# Nanobody substitutions against a lipocalin-like protein

The target is a lipocalin-like domain-containing protein from Flaviaesturariibacter.

Target sequence: MRHSFLYRTTLLALLMGLGFSCKKSDATEGPVNVGGYLESGNWRVSSFRDSGQDETAHFSGYTFTFAANGAVVATNTVTTATGYWGSGIDDGVSKVHLFFQTPPDFQDLNDDWDVRNASVTRIELADSSGGGSGVDVLVLERD

Starting nanobody, numbered sequentially along the chain: QVQLQESGGGLVQPGGSLRLSCAASGTSFVSVLMGWYRQAPGKERELVASIFVNGRAKYAESVEGRFTISRDNVKNTLYLQMNSLKPEDTAMYYCRDKSRDSWGQGTQVTVSS

In silico complex, binder last:
């Protein structure tokens, strides 16, 4: 993964010695575009809650591969689903979108998701813009 | 390589309407996710509305009920119908192909009180 966002290190407390905390620590200084994480390796749905219902089992056994060209492929050795994905930053919020036409269960993944938590092994997505009484949650974990 | 060109901006009185268009060229493939963004002077660019290739749309809270995003997949054109315009809607409006991360050049909308 390349770090493509413009961060100044806090060591650039070249605010001329103002004494800002100069940390090279792993603290995040802004939203992270998670596209590079998704492109690295294979992923599975570890949790999917849609309108208050746990639908994780619909994706059992599927391995997801996210290609840099915007294709996403999920296969469980019997069925292959193909779709599109992308990532970016909107209004300071990290986003991932998914779009599958088939099979029908995969259409439930279609959304422009907010990234709530992210690491190189786990990405938690939520639909906070359209959730009624319940927030939809999709968790991807790296194999 | 997709190219995006906005049109339809202009000067309008509060309460008026405008329809923005965004023509996409340079590809035969329809974009999966498109959006309209706006940037007022001195402010950050913000998402106004987005629409998937199947027509499902979402709106910023500030414009919901007043603005309608739509698309014509045959003409490869994105639209924004803006009704009940307010002075705070004054901004440069940009079309974006979110799947290819491509932006148009913008069209100015000015709502004068």
């Amino acid at each position: 993964m390349r770090h493509s966002f413009l961060y100044r290190t806090t060591l650039l407390a070249l605010l001329m010695g103002l004494g800002f905390s100069c940390k090279k620590s792993d603290a995040t200084e802004g939203p992270v575009n998670v596209g590079g994480y998704l492109e690295s390796g294979n992923w599975r749905v570890s949790s999917f809650r849609d309108s208050g219902q746990d639908e994780t089992a619909h994706f059992s056994g599927y391995t997801f591969t996210f290609a840099a060209n915007g294709a996403v492929v999920a296969t469980n050795t019997v069925t292959t689903a193909t779709g599109y994905w992308g990532s970016g930053i909107d209004d300071g919020v990290s986003k991932v979108h998914l779009f599958f036409q088939t099979p029908p269960d995969f259409q439930d993944l279609n959304d422009d998701w907010d990234v709530r938590n992210a690491s190189v092994t786990r990405i938690e997505l939520a639909d906070s813009s359209g959730g009624g009484s319940g927030v939809d949650v999709l968790v991807l974990e790296r194999d | 390589q997709v190219q995006l060109q906005e049109s339809g901006g202009g000067l309008v009185q509060p309460g008026g309407s405008l329809r923005l268009s965004c023509a996409a060229s340079g590809t035969s493939f329809v974009s999966v996710l498109m959006g309209w963004y706006r940037q007022a002077p001195g402010k950050e660019r913000e998402l106004v509305a987005s629409i998937f290739v199947n027509g499902r749309a979402k709106y910023a809270e500030s414009v919901e009920g007043r603005f309608t995003i739509s698309r014509d997949n045959v003409k490869n054109t994105l639209y924004l119908q803006m009704n009940s315009l307010k002075p705070e809607d004054t901004a440069m409006y940009y079309c974006r192909d979110k799947s290819r991360d491509s932006w148009g050049q913008g069209t100015q909308v000015t709502v004068s009180s």

All structures and effects described here are computational predictions, and none has been checked by experiment.

## L33Y + V53I

Together, L33Y in the nanobody's CDR1 and V53I in its CDR2 are predicted to stabilize the complex. Tyrosine lies against target H97 and D112, as leucine did, but offers them a broader, more polar surface. Isoleucine keeps valine's contact with target F99 and, being one carbon larger, also reaches Y84.

The pose shifts as well. Binder V30 meets target Y84, and V32 leaves target F99 for W85 and H97. In the framework, Y37 no longer rests on target D90, and L47 loses its backbone hydrogen bond to D91. Fuller coverage of the target's aromatic residues may outweigh these losses, although neither substitution can be credited alone. This variant becomes the parent.

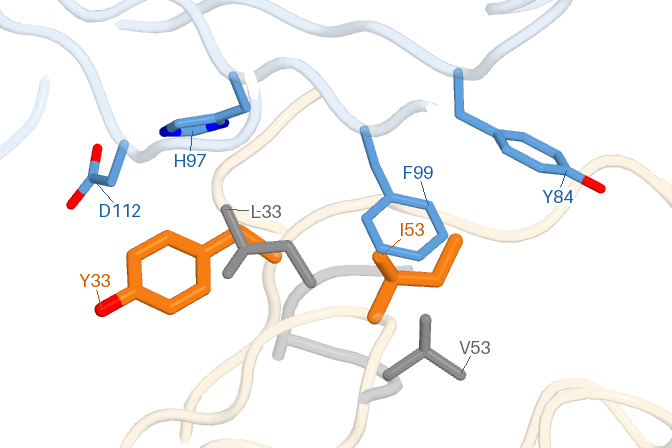
L33Y + V53I beside target Y84, H97, F99 and D112, with old side chains in gray, new ones in orange and target residues in blue. Here and below, any dashes link polar atoms that lie close in one sampled model; some don't hold up in repeat predictions, and the text doesn't count them.

## F52Y

With F52Y in CDR2, the nanobody is predicted to bind far worse. The parent's phenylalanine sits against target F99 and D111, whereas the variant cannot be placed reliably on the target. Tyrosine adds only a hydroxyl at the tip of the ring, which may be costly to enclose without a well-positioned partner, but there is no dependable structure to confirm this. The parent keeps F52.

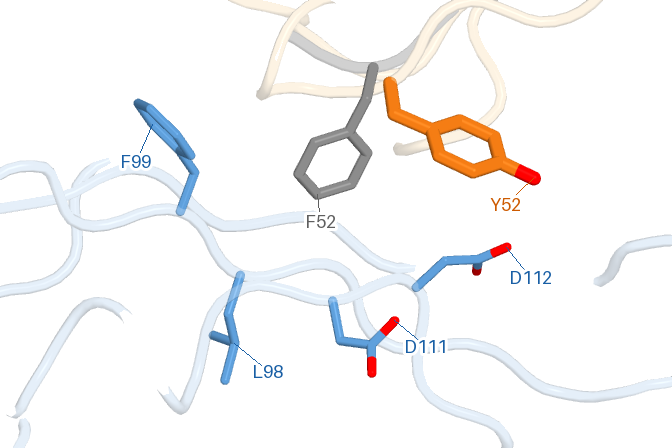
F52Y, with the variant laid onto the parent's pose, near target L98, F99, D111 and D112.

## V30P + R96Y

The modelled interface deteriorates sharply when V30P in CDR1 is combined with R96Y in CDR3, and the binding mode becomes uncertain. In the parent, V30 contacts target Y84, while R96 forms a salt bridge with target D90 and a hydrogen bond to the backbone of I89. Tyrosine cannot supply arginine's positive charge, and proline restricts the shape of the loop. Either could account for the result, and neither is carried forward.

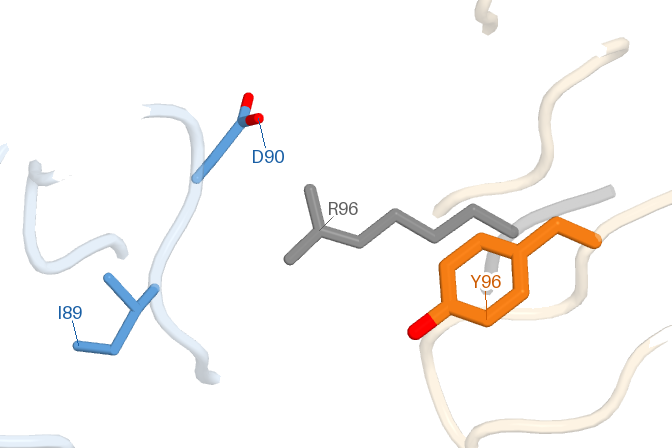
R96Y in the binder, shown with target I89 and D90.

## F52L

F52L is predicted to destabilize the complex severely. The parent's contacts from this CDR2 position to target F99 and D111 give way to a model with no well-defined pose. Leucine is hydrophobic, but it is shorter than phenylalanine and lacks a flat ring. Taken with F52Y, this suggests that the site needs an aromatic surface and is sensitive to what projects from its edge. The parent is unchanged.

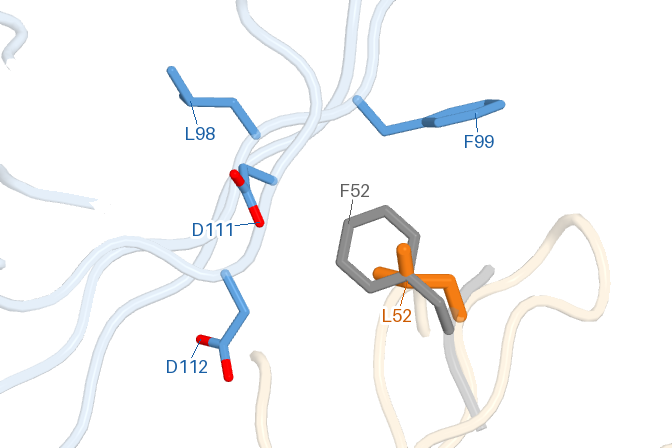
F52L in the binder, with target L98, F99, D111 and D112.

## S99T

Predicted binding is much worse after S99T in CDR3, and no trustworthy pose emerges. The parent's serine lies against target G86, forms a backbone-to-backbone hydrogen bond with S87 and also hydrogen-bonds to H97. Threonine retains the hydroxyl but adds a methyl group close to the main chain. Because glycine has no side chain, the binder can approach this target strand very closely, and the extra branch probably does not fit. Serine is retained.

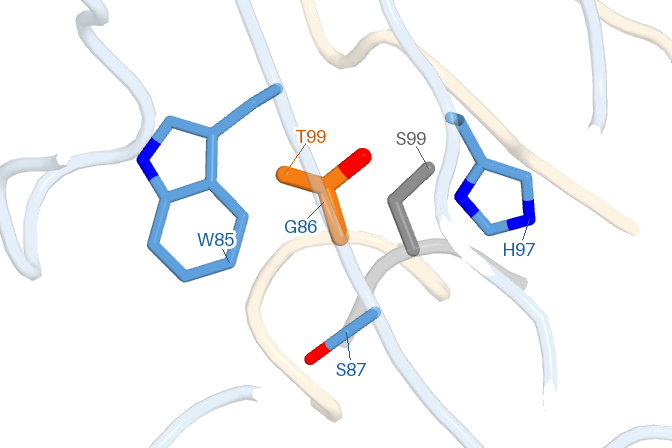
S99T in the binder, alongside target W85, G86, S87 and H97.

## Y33F

Removing a hydroxyl from CDR1 through Y33F causes a large deterioration of the modelled interface. Phenylalanine still contacts target H97 and D112, and the only loss is elsewhere, between binder D101 and target G88. These contacts do not explain the size of the effect. A polar ring tip may suit the neighbouring histidine and aspartate, although Y33 shows no hydrogen bond to the target in the parent. Tyrosine stays.

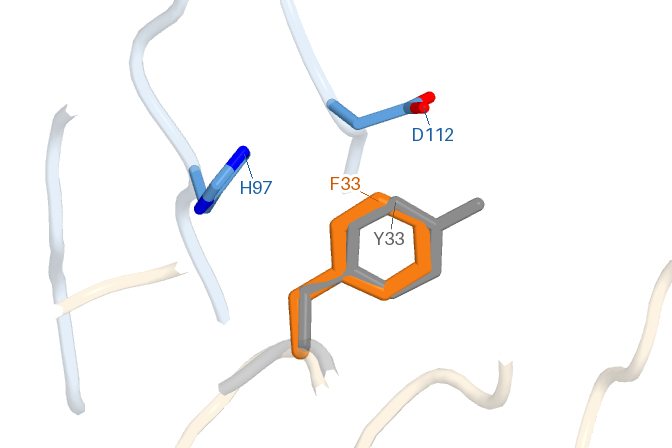
Y33F in the binder, next to target H97 and D112.

## I53M

The I53M variant is predicted to bind worse than the parent. In CDR2, isoleucine touches both Y84 and F99 of the target, while methionine reaches only F99. The pose shifts, separating binder V30 from target Y84 and moving V32 from target W85 and H97 back to F99. Binder Y33 gains a hydrogen bond to target D112 and F52 gains contact with H97, but these apparently do not compensate.

The arrangement of V30 and V32 resembles that of the starting design. Isoleucine's compact, branched shape may therefore support the parent's pose better than a flexible chain does, and I53 is kept.

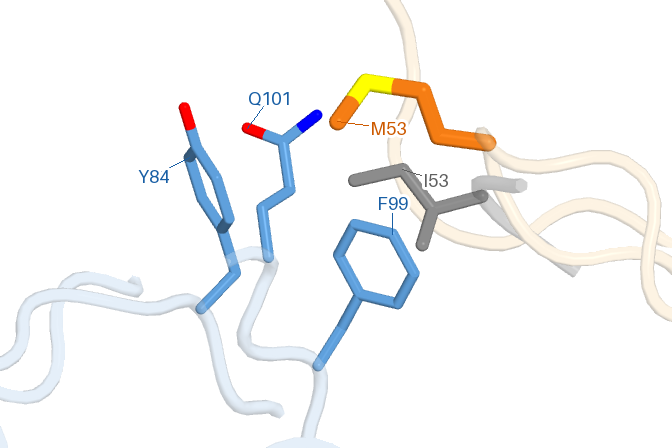
I53M in the binder, with target Y84, F99 and Q101.

## N54D

The modelled interface improves with N54D in CDR2. Both asparagine and aspartate rest against target F99, and no new salt bridge or hydrogen bond to the target appears, so the contacts leave the gain unexplained. Aspartate has nearly the same shape but carries a negative charge, which might influence the loop's conformation or the wider electrostatics. D54 joins Y33 and I53 in the new parent.

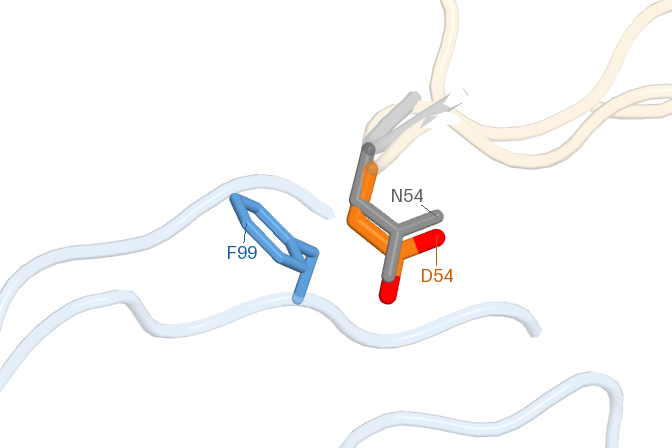
N54D in the binder, beside target F99.

## S28T + F52W

Combining S28T in CDR1 with F52W in CDR2 is predicted to stabilize the complex further. Neither serine nor threonine at position 28 makes a persistent contact with the target. At position 52, the current parent's phenylalanine contacts target D111 and D112, and tryptophan keeps these while extending to H97.

The broad indole ring plausibly covers this surface more completely, which would fit the poor result with leucine and suggest that bulk alone was not tyrosine's problem. An indirect contribution from T28 cannot be excluded, however. Both substitutions pass into the parent.

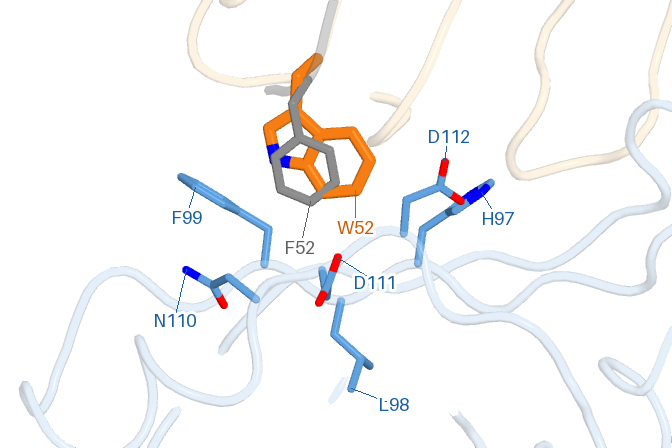
F52W in the binder, among target H97, L98, F99, N110, D111 and D112.

## S99N

S99N is predicted to destabilize the complex markedly. Asparagine preserves the hydrogen bond from CDR3 to target H97 and adds one to the backbone of W85, but serine's contact with G86 and its backbone pairing with S87 disappear. As the pose shifts, binder F29 loses target N69 and A71, and V30 loses Y84. Binder V32 and W52 now touch target F99, and Y33 hydrogen-bonds to D112.

As with threonine, the likely difficulty is a larger side chain where the backbones need to lie close together. New hydrogen bonds do not appear to make up for that, and the parent keeps S99.

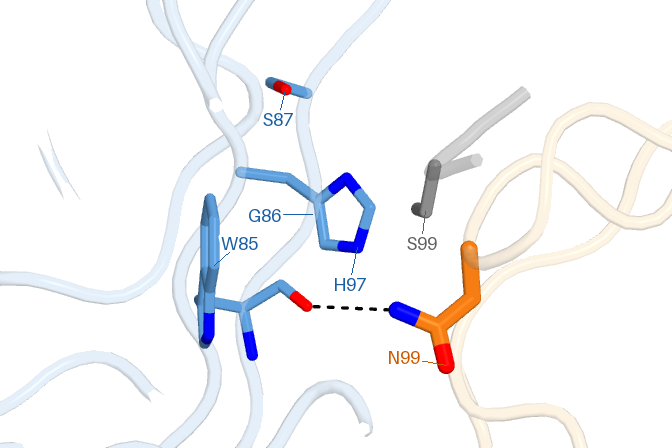
S99N in the binder, with target W85, G86, S87 and H97.

## F29I + D101E

With F29I in CDR1 and D101E in CDR3, the nanobody is predicted to bind far worse and has no reliable placement. The parent's F29 spreads across target N69, G70, A71 and Y84, a surface that the smaller isoleucine may cover poorly. Binder D101 lies against target G88 and hydrogen-bonds to the backbone of I89. Glutamate preserves the charge, but its extra length could disturb this close fit. The two effects cannot be separated, and both substitutions are dropped.

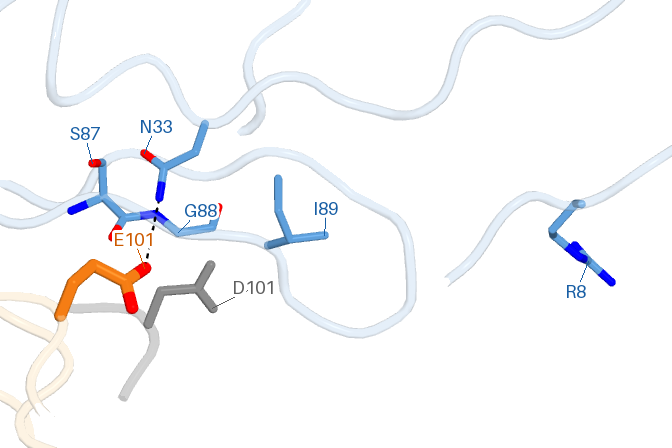
D101E in the binder, near target R8, N33, S87, G88 and I89.

## W52F + D54N

Restoring the original CDR2 residues with W52F + D54N is predicted to destabilize the complex. Phenylalanine keeps target D111 and D112 but contacts F99 in place of H97, while position 54 touches target F99 in either form. Since T28 remains, the result supports the value of W52 and D54 as a pair, without dividing the benefit between them. Both stay in the parent.

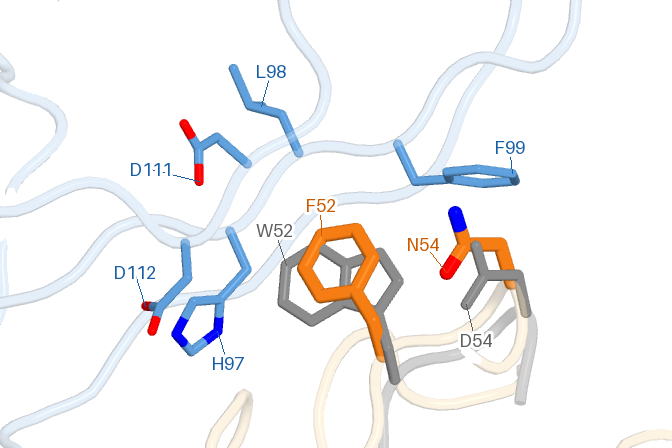
W52F + D54N in the binder, with target H97, L98, F99, D111 and D112.

## F29V + I53L

The modelled interface deteriorates greatly with F29V in CDR1 and I53L in CDR2. Valine makes no lasting target contact where phenylalanine covered N69, G70, A71 and Y84. Leucine, like methionine before it, keeps target F99 but loses Y84.

In the shifted pose, binder V32 exchanges target W85 and H97 for F99, and S99 parts from target G86. Binder Y33 gains a hydrogen bond to target D112, and Y37 returns to D90. The loss of packing around target Y84 is a plausible cause, though the share of each substitution is unknown. The parent stands.

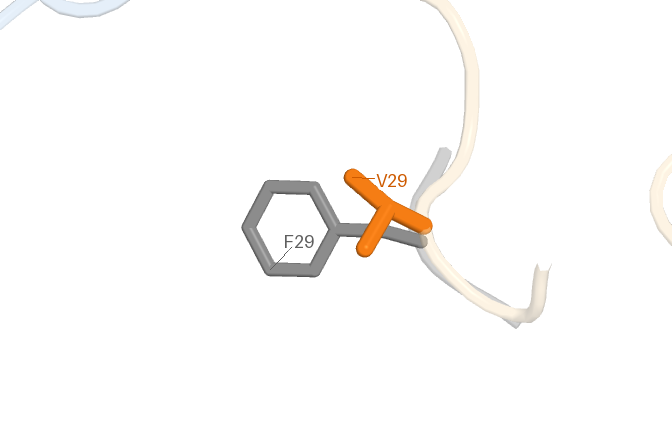
F29V, with the parent binder laid onto the variant's pose and no target residue close enough to be drawn.

## D54Y

Predicted binding becomes far worse with D54Y in CDR2, and the model settles on no convincing pose. The parent's aspartate contacts target F99, which might seem a natural partner for another ring. Tyrosine, however, is much larger than either aspartate or asparagine and may crowd the loop against the target. It also removes the negative charge. D54 is retained.

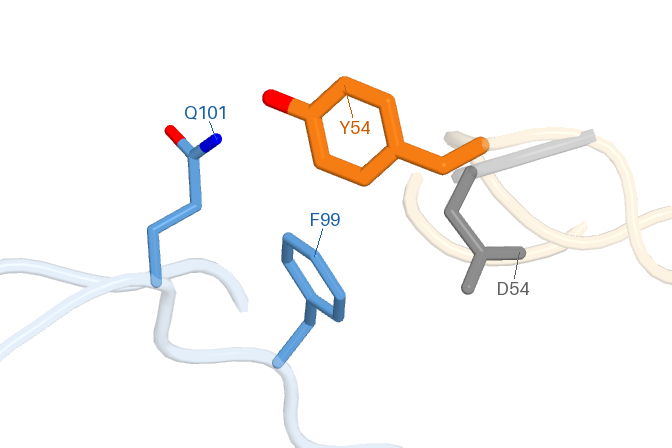
D54Y in the binder, shown with target F99 and Q101.

## F29L + I53G

The pair F29L + I53G, in CDR1 and CDR2 respectively, is predicted to destabilize the complex strongly, leaving its geometry uncertain. Leucine replaces the ring that contacts target N69, G70, A71 and Y84, while glycine removes the side chain that spans target Y84 and F99 and makes the loop more flexible. Both changes could weaken the packing around Y84, so neither can be singled out. The parent keeps F29 and I53.

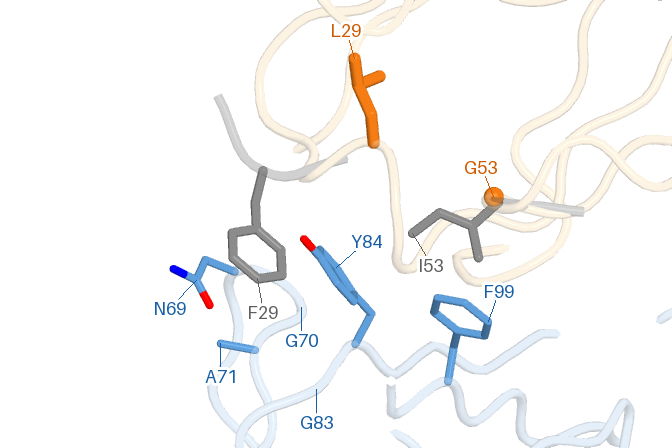
F29L + I53G, with the variant laid onto the parent's pose, near target N69, G70, A71, G83, Y84 and F99.

## The resulting design

The best design carries S28T + L33Y + F52W + V53I + N54D. It is predicted to bind far better than the starting nanobody, and its interface is modelled with confidence.

Final sequence: QVQLQESGGGLVQPGGSLRLSCAASGTTFVSVYMGWYRQAPGKERELVASIWIDGRAKYAESVEGRFTISRDNVKNTLYLQMNSLKPEDTAMYYCRDKSRDSWGQGTQVTVSS

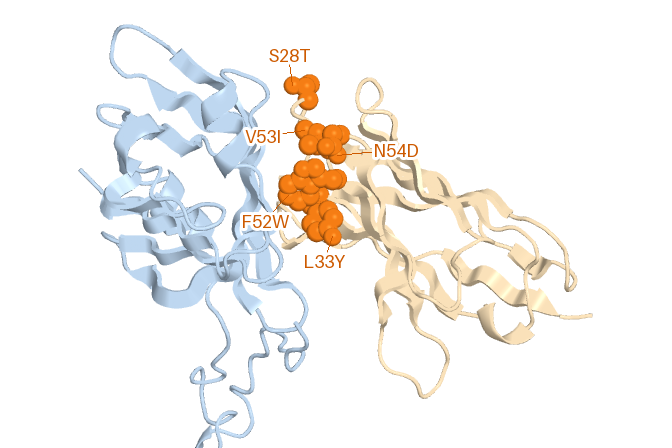
The whole final complex, with the target in pale blue, the binder in pale orange and side chains that differ from the start as orange spheres.

## What the target asks of a binder

The predictions favor broad, well-fitted packing on the target's strands. Binder F29 covers target N69 to A71 and Y84, while V30, V32 and I53 gather around Y84, with V32 reaching W85 and H97 and I53 reaching F99. Position 53 appears to suit a branched isoleucine. Around target H97, D111 and D112, the preferred binder residues are tyrosine at 33 and a large aromatic at 52, with tryptophan in the best design. Position 54 favors a small polar residue, with aspartate ahead of asparagine.

Along the target strand from G86 to D90, the models favor close backbone contact and complementary charge. Binder S99 pairs with target S87, D101 hydrogen-bonds to the backbone of I89, and R96 and K98 form salt bridges with D90. Binder R100 adds a hydrogen bond to the backbone of target N69. The importance of K98 and R100 rests on their contacts alone, and F29, V30, R96 and D101 were changed only in combinations.

The predictions argue against enlarging binder S99, removing the hydroxyl of Y33, or placing tyrosine or leucine at 52, methionine at 53 or tyrosine at 54. Every variant with an aliphatic residue in place of F29 also fares poorly. On this surface, chemically conservative substitutions can carry large predicted costs, and an added hydrogen bond is no assurance of improvement when the surrounding packing is lost.